# Designing a minibinder for a probable molybdenum cofactor guanylyltransferase from Gracilibacillus

Target: MDITGLIIAGGESSRFHEPKAFAKYKNKDFYLHSVEALNSVTDNIIIVTKEEYIERFDHQLTVIVDDDSFRGMGPLAGLYSGMKQVESEWYTVLPVDTPCMTGEILKKLLPSPDSGIQAYIPVVKDRKQPMIASYHNSVKQTIYDLLSKDKRSMHGFLEQIHAKYVPFGDHYVKCFSNINTKEEFSKINLE

Starting design: NDEGLTAEEKEERRHEIAEALVAQLKAIYDEYVARVSDPAKRLKMKDRYNLTQNDIEEAANRPVEEVSDAAIEEEGQKLLAEFRAYVEKVAQ

Modelled complex:
Amino acid sequence: MDITGLIIAGGESSRFHEPKAFAKYKNKDFYLHSVEALNSVTDNIIIVTKEEYIERFDHQLTVIVDDDSFRGMGPLAGLYSGMKQVESEWYTVLPVDTPCMTGEILKKLLPSPDSGIQAYIPVVKDRKQPMIASYHNSVKQTIYDLLSKDKRSMHGFLEQIHAKYVPFGDHYVKCFSNINTKEEFSKINLE
Amino acid sequence: NDEGLTAEEKEERRHEIAEALVAQLKAIYDEYVARVSDPAKRLKMKDRYNLTQNDIEEAANRPVEEVSDAAIEEEGQKLLAEFRAYVEKVAQ
Repeated sequence: MDITGLIIAGGESSRFHEPKAFAKYKNKDFYLHSVEALNSVTDNIIIVTKEEYIERFDHQLTVIVDDDSFRGMGPLAGLYSGMKQVESEWYTVLPVDTPCMTGEILKKLLPSPDSGIQAYIPVVKDRKQPMIASYHNSVKQTIYDLLSKDKRSMHGFLEQIHAKYVPFGDHYVKCFSNINTKEEFSKINLE
Repeated sequence: NDEGLTAEEKEERRHEIAEALVAQLKAIYDEYVARVSDPAKRLKMKDRYNLTQNDIEEAANRPVEEVSDAAIEEEGQKLLAEFRAYVEKVAQ
């Protein structure tokens, strides 16, 4: 199966200036946890980040920035840019702020021979997790069309694709946890 | 009232609030970018517009059980005010 791994590390905020990719969990940078998890399903991994951070990533990894047309337009811009960089049938996607994610979970998001399914998206505690998901390459044009209209919401994107939602039980909640605050960051490091 | 809404209905209302905030943001952006022909200033305005829109979308994605619509609206109005101040300064 032709799969490329995409790590979206270009989360920008007017309020948060330091990239979480380089925070540590169990003595490894967050992004390296994402690489480790993705290596269970593919050897082809692309990191999408900002120009100023390229040199901070491991030199053996493929690191790119957003396509110029959609610079800074959020996670959909990162997805599009990764899909444009390397042609694959499927893309398995992770952010950098879920350092507890495992390859075992990502394997459950791999496509099965289902006609017309464009995405496999986990649901945990009734929440869709579209940034921890597998996408068929056909969504690239949908993303392009949305971004070209200055539309960047994940909600609007999900309404326009044919997704299969994969339920996960409550015992997986920690694996899907986004780490965005000092309190959350402190809690995961006590484990 | 919010107690009569399903989780899906609460989520939809949250995104409607975000859409309204983004429309206000775009109106401010369009107003100030129309005053400026300098490519460097227009790029600064565009970059901050993108950052601010991303912040609005991120705020809207916070759990409806943890953050009220009123709190999201208040945060959104603060972001709009900060954006207006920024583009006003760049336009000078």

Every structure here is predicted, and every outcome comes from comparing computed interfaces rather than from measurement.

## E12Q and K26L

Q: Do E12Q and K26L reduce predicted binding?

A: Yes, they reduce it. In the binder's first helix, Gln12 keeps Glu12's hydrogen bond to target His155 and removes a negative charge near target Glu159. Leu26 gives up Lys26's faint contact with target Asp150. Either mutation could be responsible, and the starting design remains the incumbent.

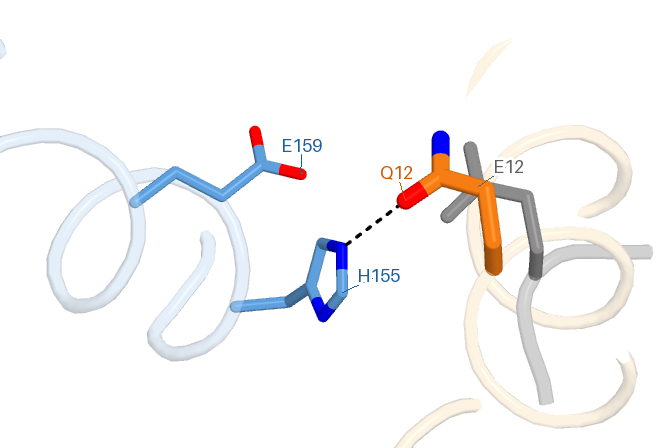
E12Q near target His155 and Glu159, with the old side chain gray, the new one orange and target residues blue. Only one of the repeated predictions is pictured each time, with dashes for its possible hydrogen bonds; some don't hold up in repeat predictions, and the text doesn't count them.

## K26Y

Q: Is binding lost with K26Y?

A: Yes, predicted binding declines sharply. Tyrosine also drops the contact with Asp150. Elsewhere, binder Asp55 leaves target Ser13, which hydrogen-bonds to binder Glu58 instead. Both replacements for Lys26 remove a positive charge near an acidic residue, which may matter more than the faint contact suggests.

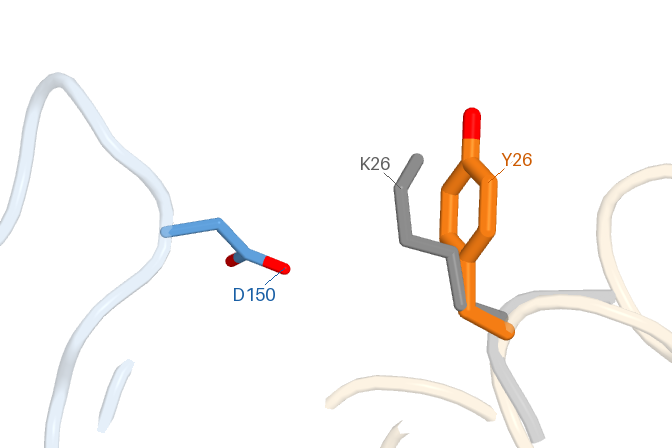
K26Y with target Asp150.

## H15Q

Q: What is the expected binding outcome of H15Q?

A: Probably much diminished binding. Gln15, in the first helix, rests against target His155 as His15 does, but binder Glu12 loses its hydrogen bond to that residue. The histidine ring may fit this patch better than a flexible amide.

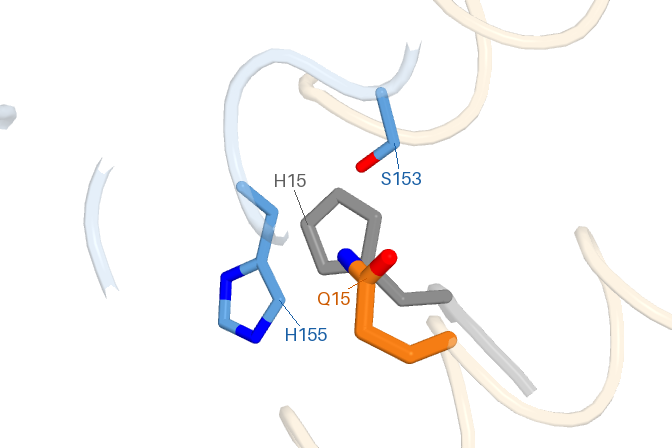
H15Q with target Ser153 and His155.

## P63K

Q: Would the binder bind better or worse after P63K?

A: Much worse, the prediction suggests. Pro63, in a binder loop, lies against target Arg127, which lysine only grazes. Binder Asn61 and Arg62 gain backbone hydrogen bonds to Arg127, but the second helix loses bonds from Tyr49 to target Asp150 and from Asn50 to target Arg71 and Arg152. Proline's rigidity may help keep that helix seated.

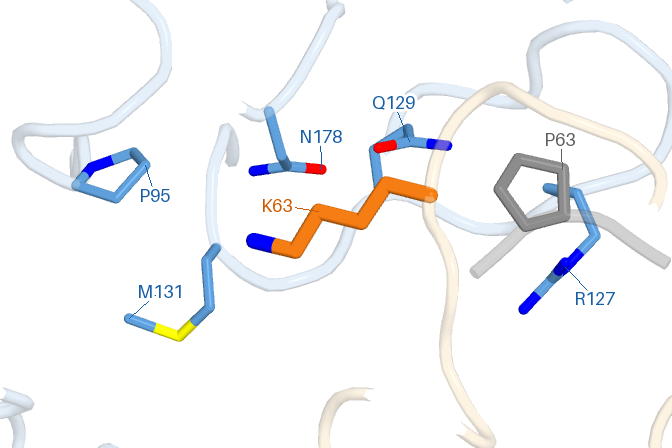
P63K near target Arg127, Gln129 and Met131, with the old binder laid onto the new pose.

## Y49W and L51I

Q: Do Y49W and L51I reduce the binder's affinity for the target?

A: Yes, predicted affinity seems to decrease. Trp49 touches Asp150 without the hydrogen bond that tyrosine's hydroxyl supplies. Ile51 loses Leu51's light contact with target Glu12, Ser13 and Ser14, and binder Asp55 slips off Ser13. The missing hydroxyl is a plausible cause, though this candidate cannot separate the mutations.

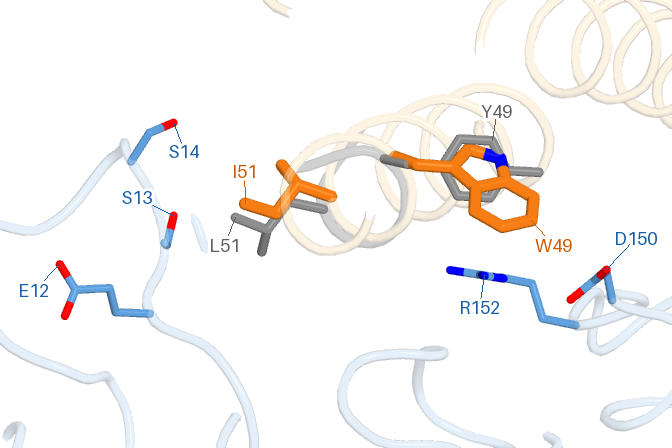
Y49W and L51I with target Glu12, Ser13, Ser14, Asp150 and Arg152.

## E57L

Q: Does E57L reduce predicted binding?

A: No, it increases it. Glu57, in the second helix, touches target Ser153, while leucine reaches both Ser153 and Arg152. Arginine's side chain has a nonpolar stretch, and covering it may outweigh the hydrogen bond that binder Gln53 loses to Arg152. This candidate becomes the incumbent.

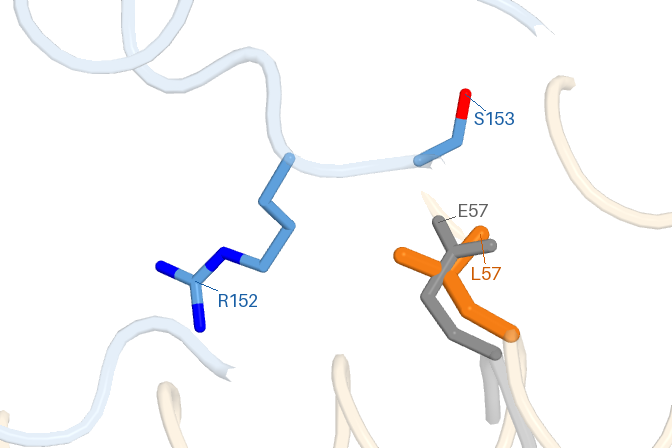
E57L with target Arg152 and Ser153.

## H15F and L57F

Q: Is binding lost with H15F and L57F?

A: Yes, modelled binding declines. In the incumbent, His15 now hydrogen-bonds to target His155. Phe15 touches His155 and Ser153 but cannot make that bond. Phe57 keeps leucine's partners, and binder Gln53 regains its bond to Arg152. The lost histidine bond or the added bulk could be the cost.

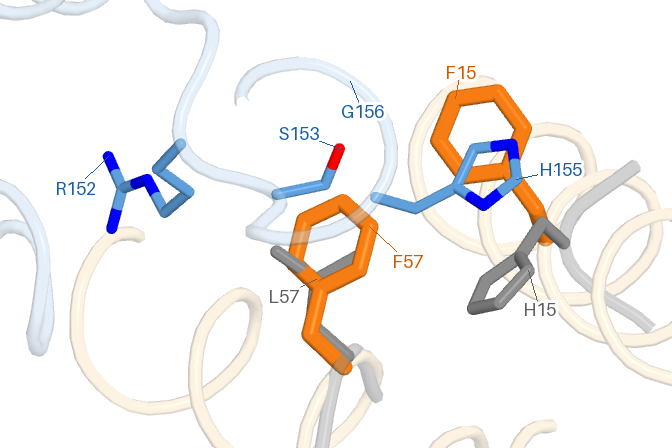
H15F and L57F with target Arg152, Ser153, His155 and Gly156.

## N54D

Q: What is the expected binding outcome of N54D?

A: Probably greatly diminished binding. Asn54, in the second helix, hydrogen-bonds to target Arg152 and the backbone of Gly72. With aspartate, the binder cannot be placed reliably. The shape is similar, but aspartate lacks the amide's hydrogen-bond donor, which the target backbone may need.

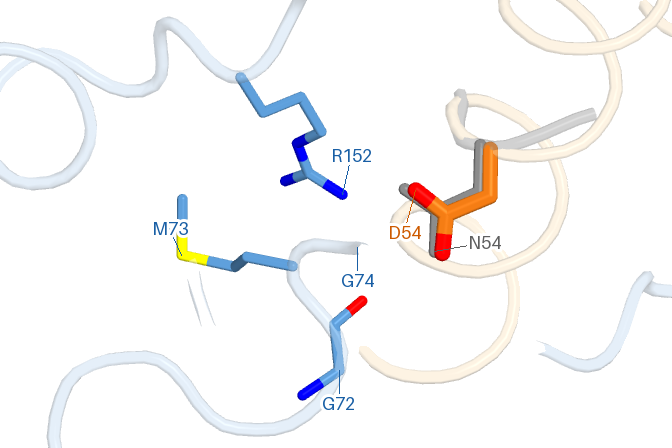
N54D laid onto the earlier design's pose, with target Gly72, Met73, Gly74 and Arg152.

## E12D

Q: Would the binder bind better or worse after E12D?

A: Neither, predicted binding should be similar. The shorter Asp12 loses the hydrogen bond to target His155 and stays near the like charge of Glu159. That bond therefore looks dispensable, and its loss alone is unlikely to explain H15Q. The incumbent keeps Glu12.

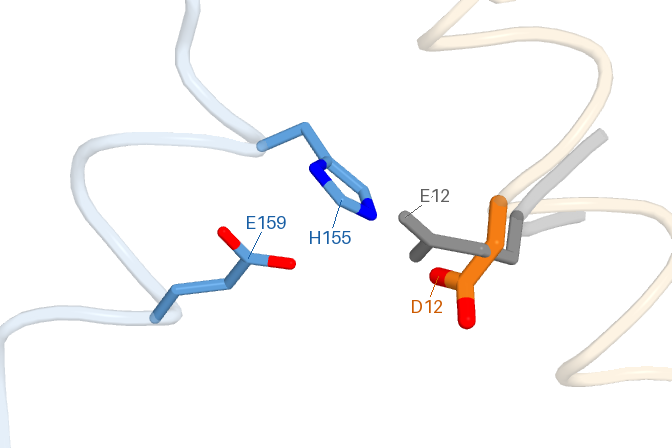
E12D with target His155 and Glu159.

## N50E

Q: Does N50E reduce the binder's affinity for the target?

A: Yes, computed affinity seems to fall steeply. Asn50 sits against target Gly72 and hydrogen-bonds to Arg152 through both side chain and backbone. With glutamate, no dependable binding arrangement emerges. An acid might seem a natural partner for arginine, but this one may be too long for the space.

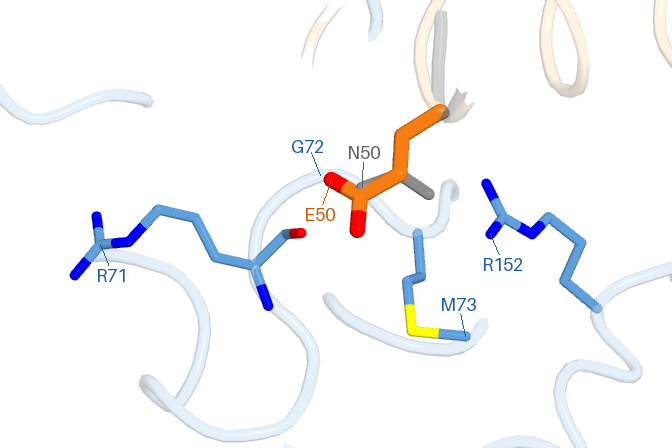
N50E laid onto the earlier design's pose, with target Arg71, Gly72, Met73 and Arg152.

## A7P and Q53H

Q: Do A7P and Q53H reduce predicted binding?

A: No, they increase it. Position 7, in the first helix, has no lasting target contact as either residue. Gln53 only leans on Arg152 in the incumbent, whereas His53 also hydrogen-bonds to it. That makes histidine the likelier contributor, although proline could help indirectly. Both join Leu57 in the new incumbent.

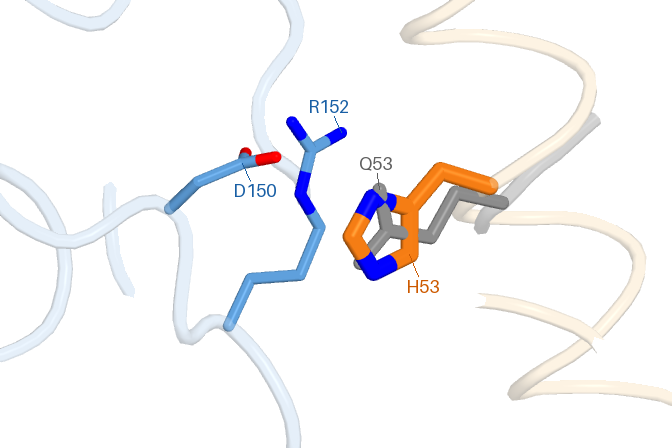
Q53H with target Asp150 and Arg152.

## L43Y and E65D

Q: Is binding lost with L43Y and E65D?

A: Yes, predicted binding declines steeply, and the binder's placement becomes uncertain. Leu43, in the second helix, only brushes target Arg71, and loop residue Glu65 has no persistent contact in the incumbent. These contacts do not explain so large a drop.

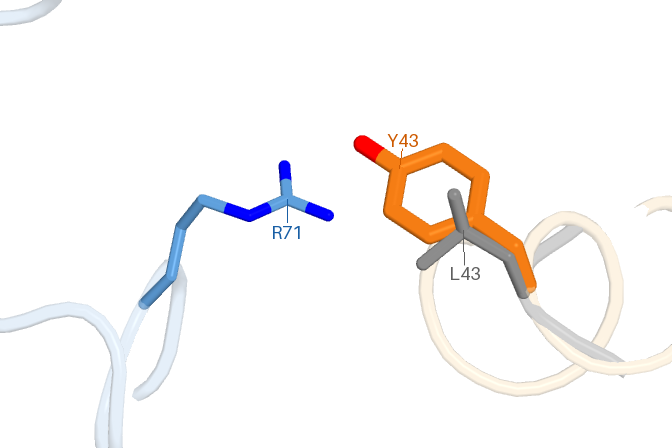
L43Y laid onto the earlier design's pose, with target Arg71.

## Y49L and N54S

Q: What is the expected binding outcome of Y49L and N54S?

A: Probably far weaker binding. Leu49 abandons Asp150, and the short Ser54 merely skims target Gly72 and Gly74, without asparagine's bonds to Gly72 and Arg152. Binder Asn50 also loses its backbone bond to Arg152. Either mutation could account for this, since both thin out the same polar network.

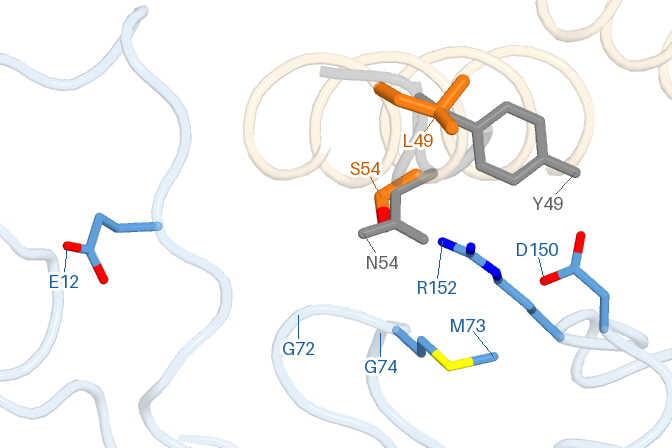
Y49L and N54S with target Gly72, Gly74, Asp150 and Arg152.

## H15S and E58H

Q: Would the binder bind better or worse after H15S and E58H?

A: Worse, going by the prediction. Ser15 still touches target His155, but the hydrogen bond is gone. Position 58 stays clear of the target either way, and a new salt bridge from binder Glu11 to target Lys128 does not compensate. The result fits a preference for His15, without isolating it.

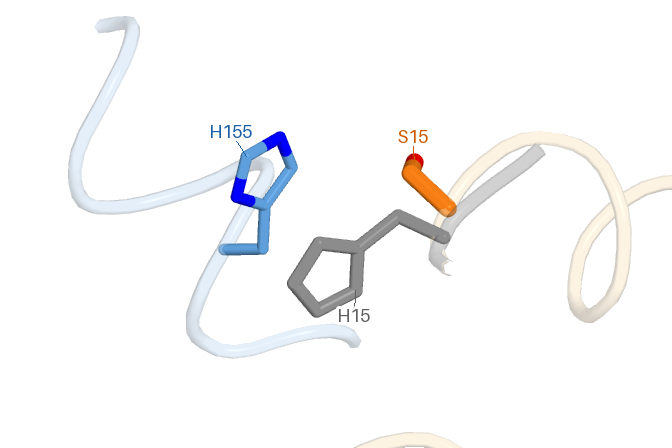
H15S with target His155.

## L43E and H53W

Q: Do L43E and H53W reduce the binder's affinity for the target?

A: Yes, modelled affinity seems to decrease greatly. Glu43 loses leucine's slight contact with Arg71. Trp53 covers Asp150 and Arg152 but lacks histidine's hydrogen bond. Binder Tyr49 loses its bond to Asp150, Asn50's backbone and Asn54 lose theirs to Arg152, and new third-helix contacts with target Arg15 fall short. The large ring may crowd its neighbors, though Glu43 could contribute.

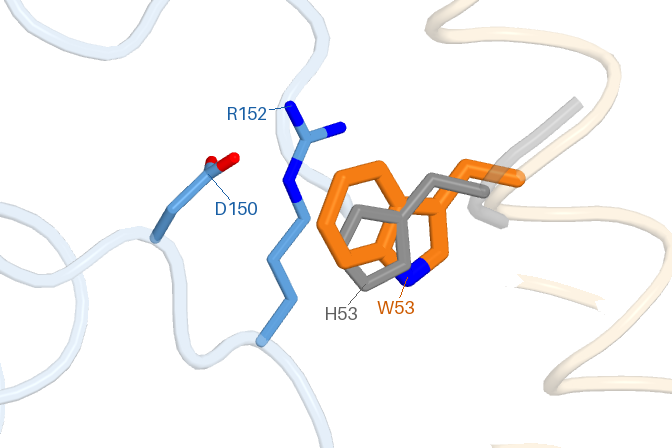
H53W with target Asp150 and Arg152.

## A59L

Q: Does A59L reduce predicted binding?

A: No, binding holds. Neither side chain engages the target from this spot in the second helix. Binder Leu51 gains contact with target Ser14, and binder Glu75 and Leu79 with target Arg15, to no clear benefit. The incumbent keeps Ala59.

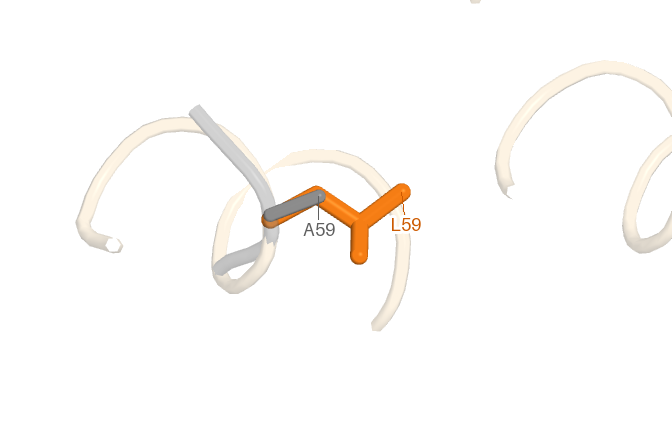
A59L, with no target residue close enough to be drawn.

## H53D

Q: Is binding lost with H53D?

A: Yes, predicted binding declines heavily. Asp53 stays against Arg152 and replaces histidine's hydrogen bond with a salt bridge, but Asn50's backbone and Asn54 lose their bonds to that arginine. Those bonds also vanish in the Trp53 candidate, suggesting that position 53 must suit Arg152 without disturbing its other partners.

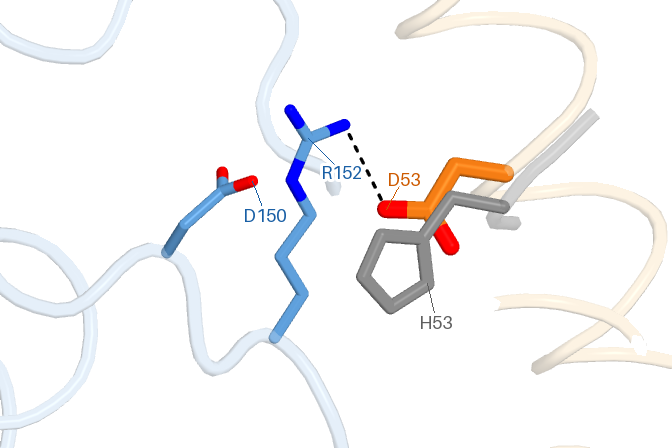
H53D with target Asp150 and Arg152.

## I17L and P63F

Q: What is the expected binding outcome of I17L and P63F?

A: Probably diminished binding. Position 17 stays off the interface. Phe63 expands proline's contact with Arg127 to include target Val124, Gln129, Phe176 and Ser177. Binder Pro7 also meets target Asp126, and binder Glu11 pairs with target Lys128. The added contacts do not explain the decline, which may reflect a looser loop or a change in the binder's own packing around Leu17.

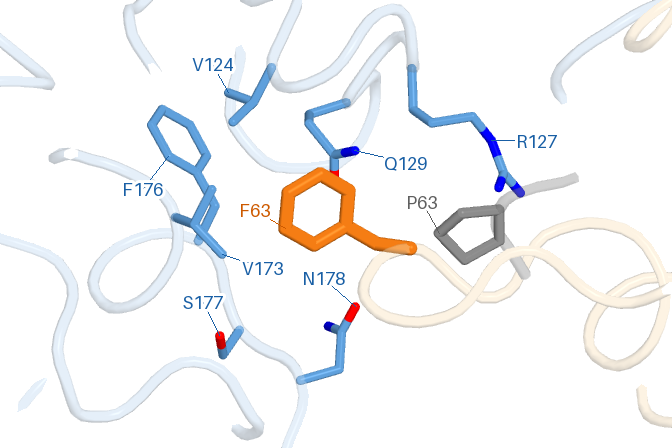
P63F near target Val124, Arg127, Gln129, Phe176 and Ser177, with the old binder laid onto the new pose.

## The final design

The best design carries A7P, Q53H and E57L. Its interface is confidently modelled, and its predicted binding is far better than the starting design's.

Final sequence: NDEGLTPEEKEERRHEIAEALVAQLKAIYDEYVARVSDPAKRLKMKDRYNLTHNDILEAANRPVEEVSDAAIEEEGQKLLAEFRAYVEKVAQ

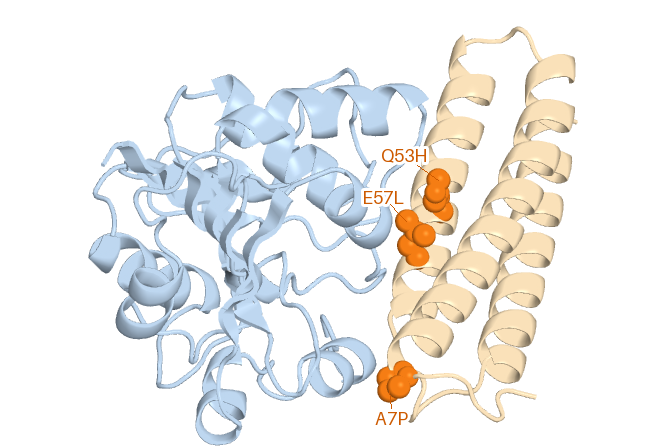
The final complex, with the target pale blue, the binder pale orange and side chains that differ from the start as orange spheres.

## What this target wants

The predictions favor a second helix built around target Arg152. On the binder, that means neutral amides at Asn50 and Asn54, which also hydrogen-bond to the target's Arg71–Gly72 backbone, a compact polar ring at His53, and a nonpolar Leu57 against Arg152 and Ser153. Tyr49 offers a hydroxyl to target Asp150, and Asp47 pairs with target Arg71, though Asp47 is never varied.

Farther out, they favor keeping binder His15 against target His155, Pro63 against target Arg127, and Lys26 and Leu43 despite their faint contacts. Asp12 and Leu59 are tolerated.

They disfavor acids at binder positions 50, 53 and 54, even with an arginine so close. Candidates with new bulky aromatics also fare poorly, though most carry a second mutation. Added contacts appear to be a poor trade when they break the hydrogen bonds that Asn50 and Asn54 make to Arg152.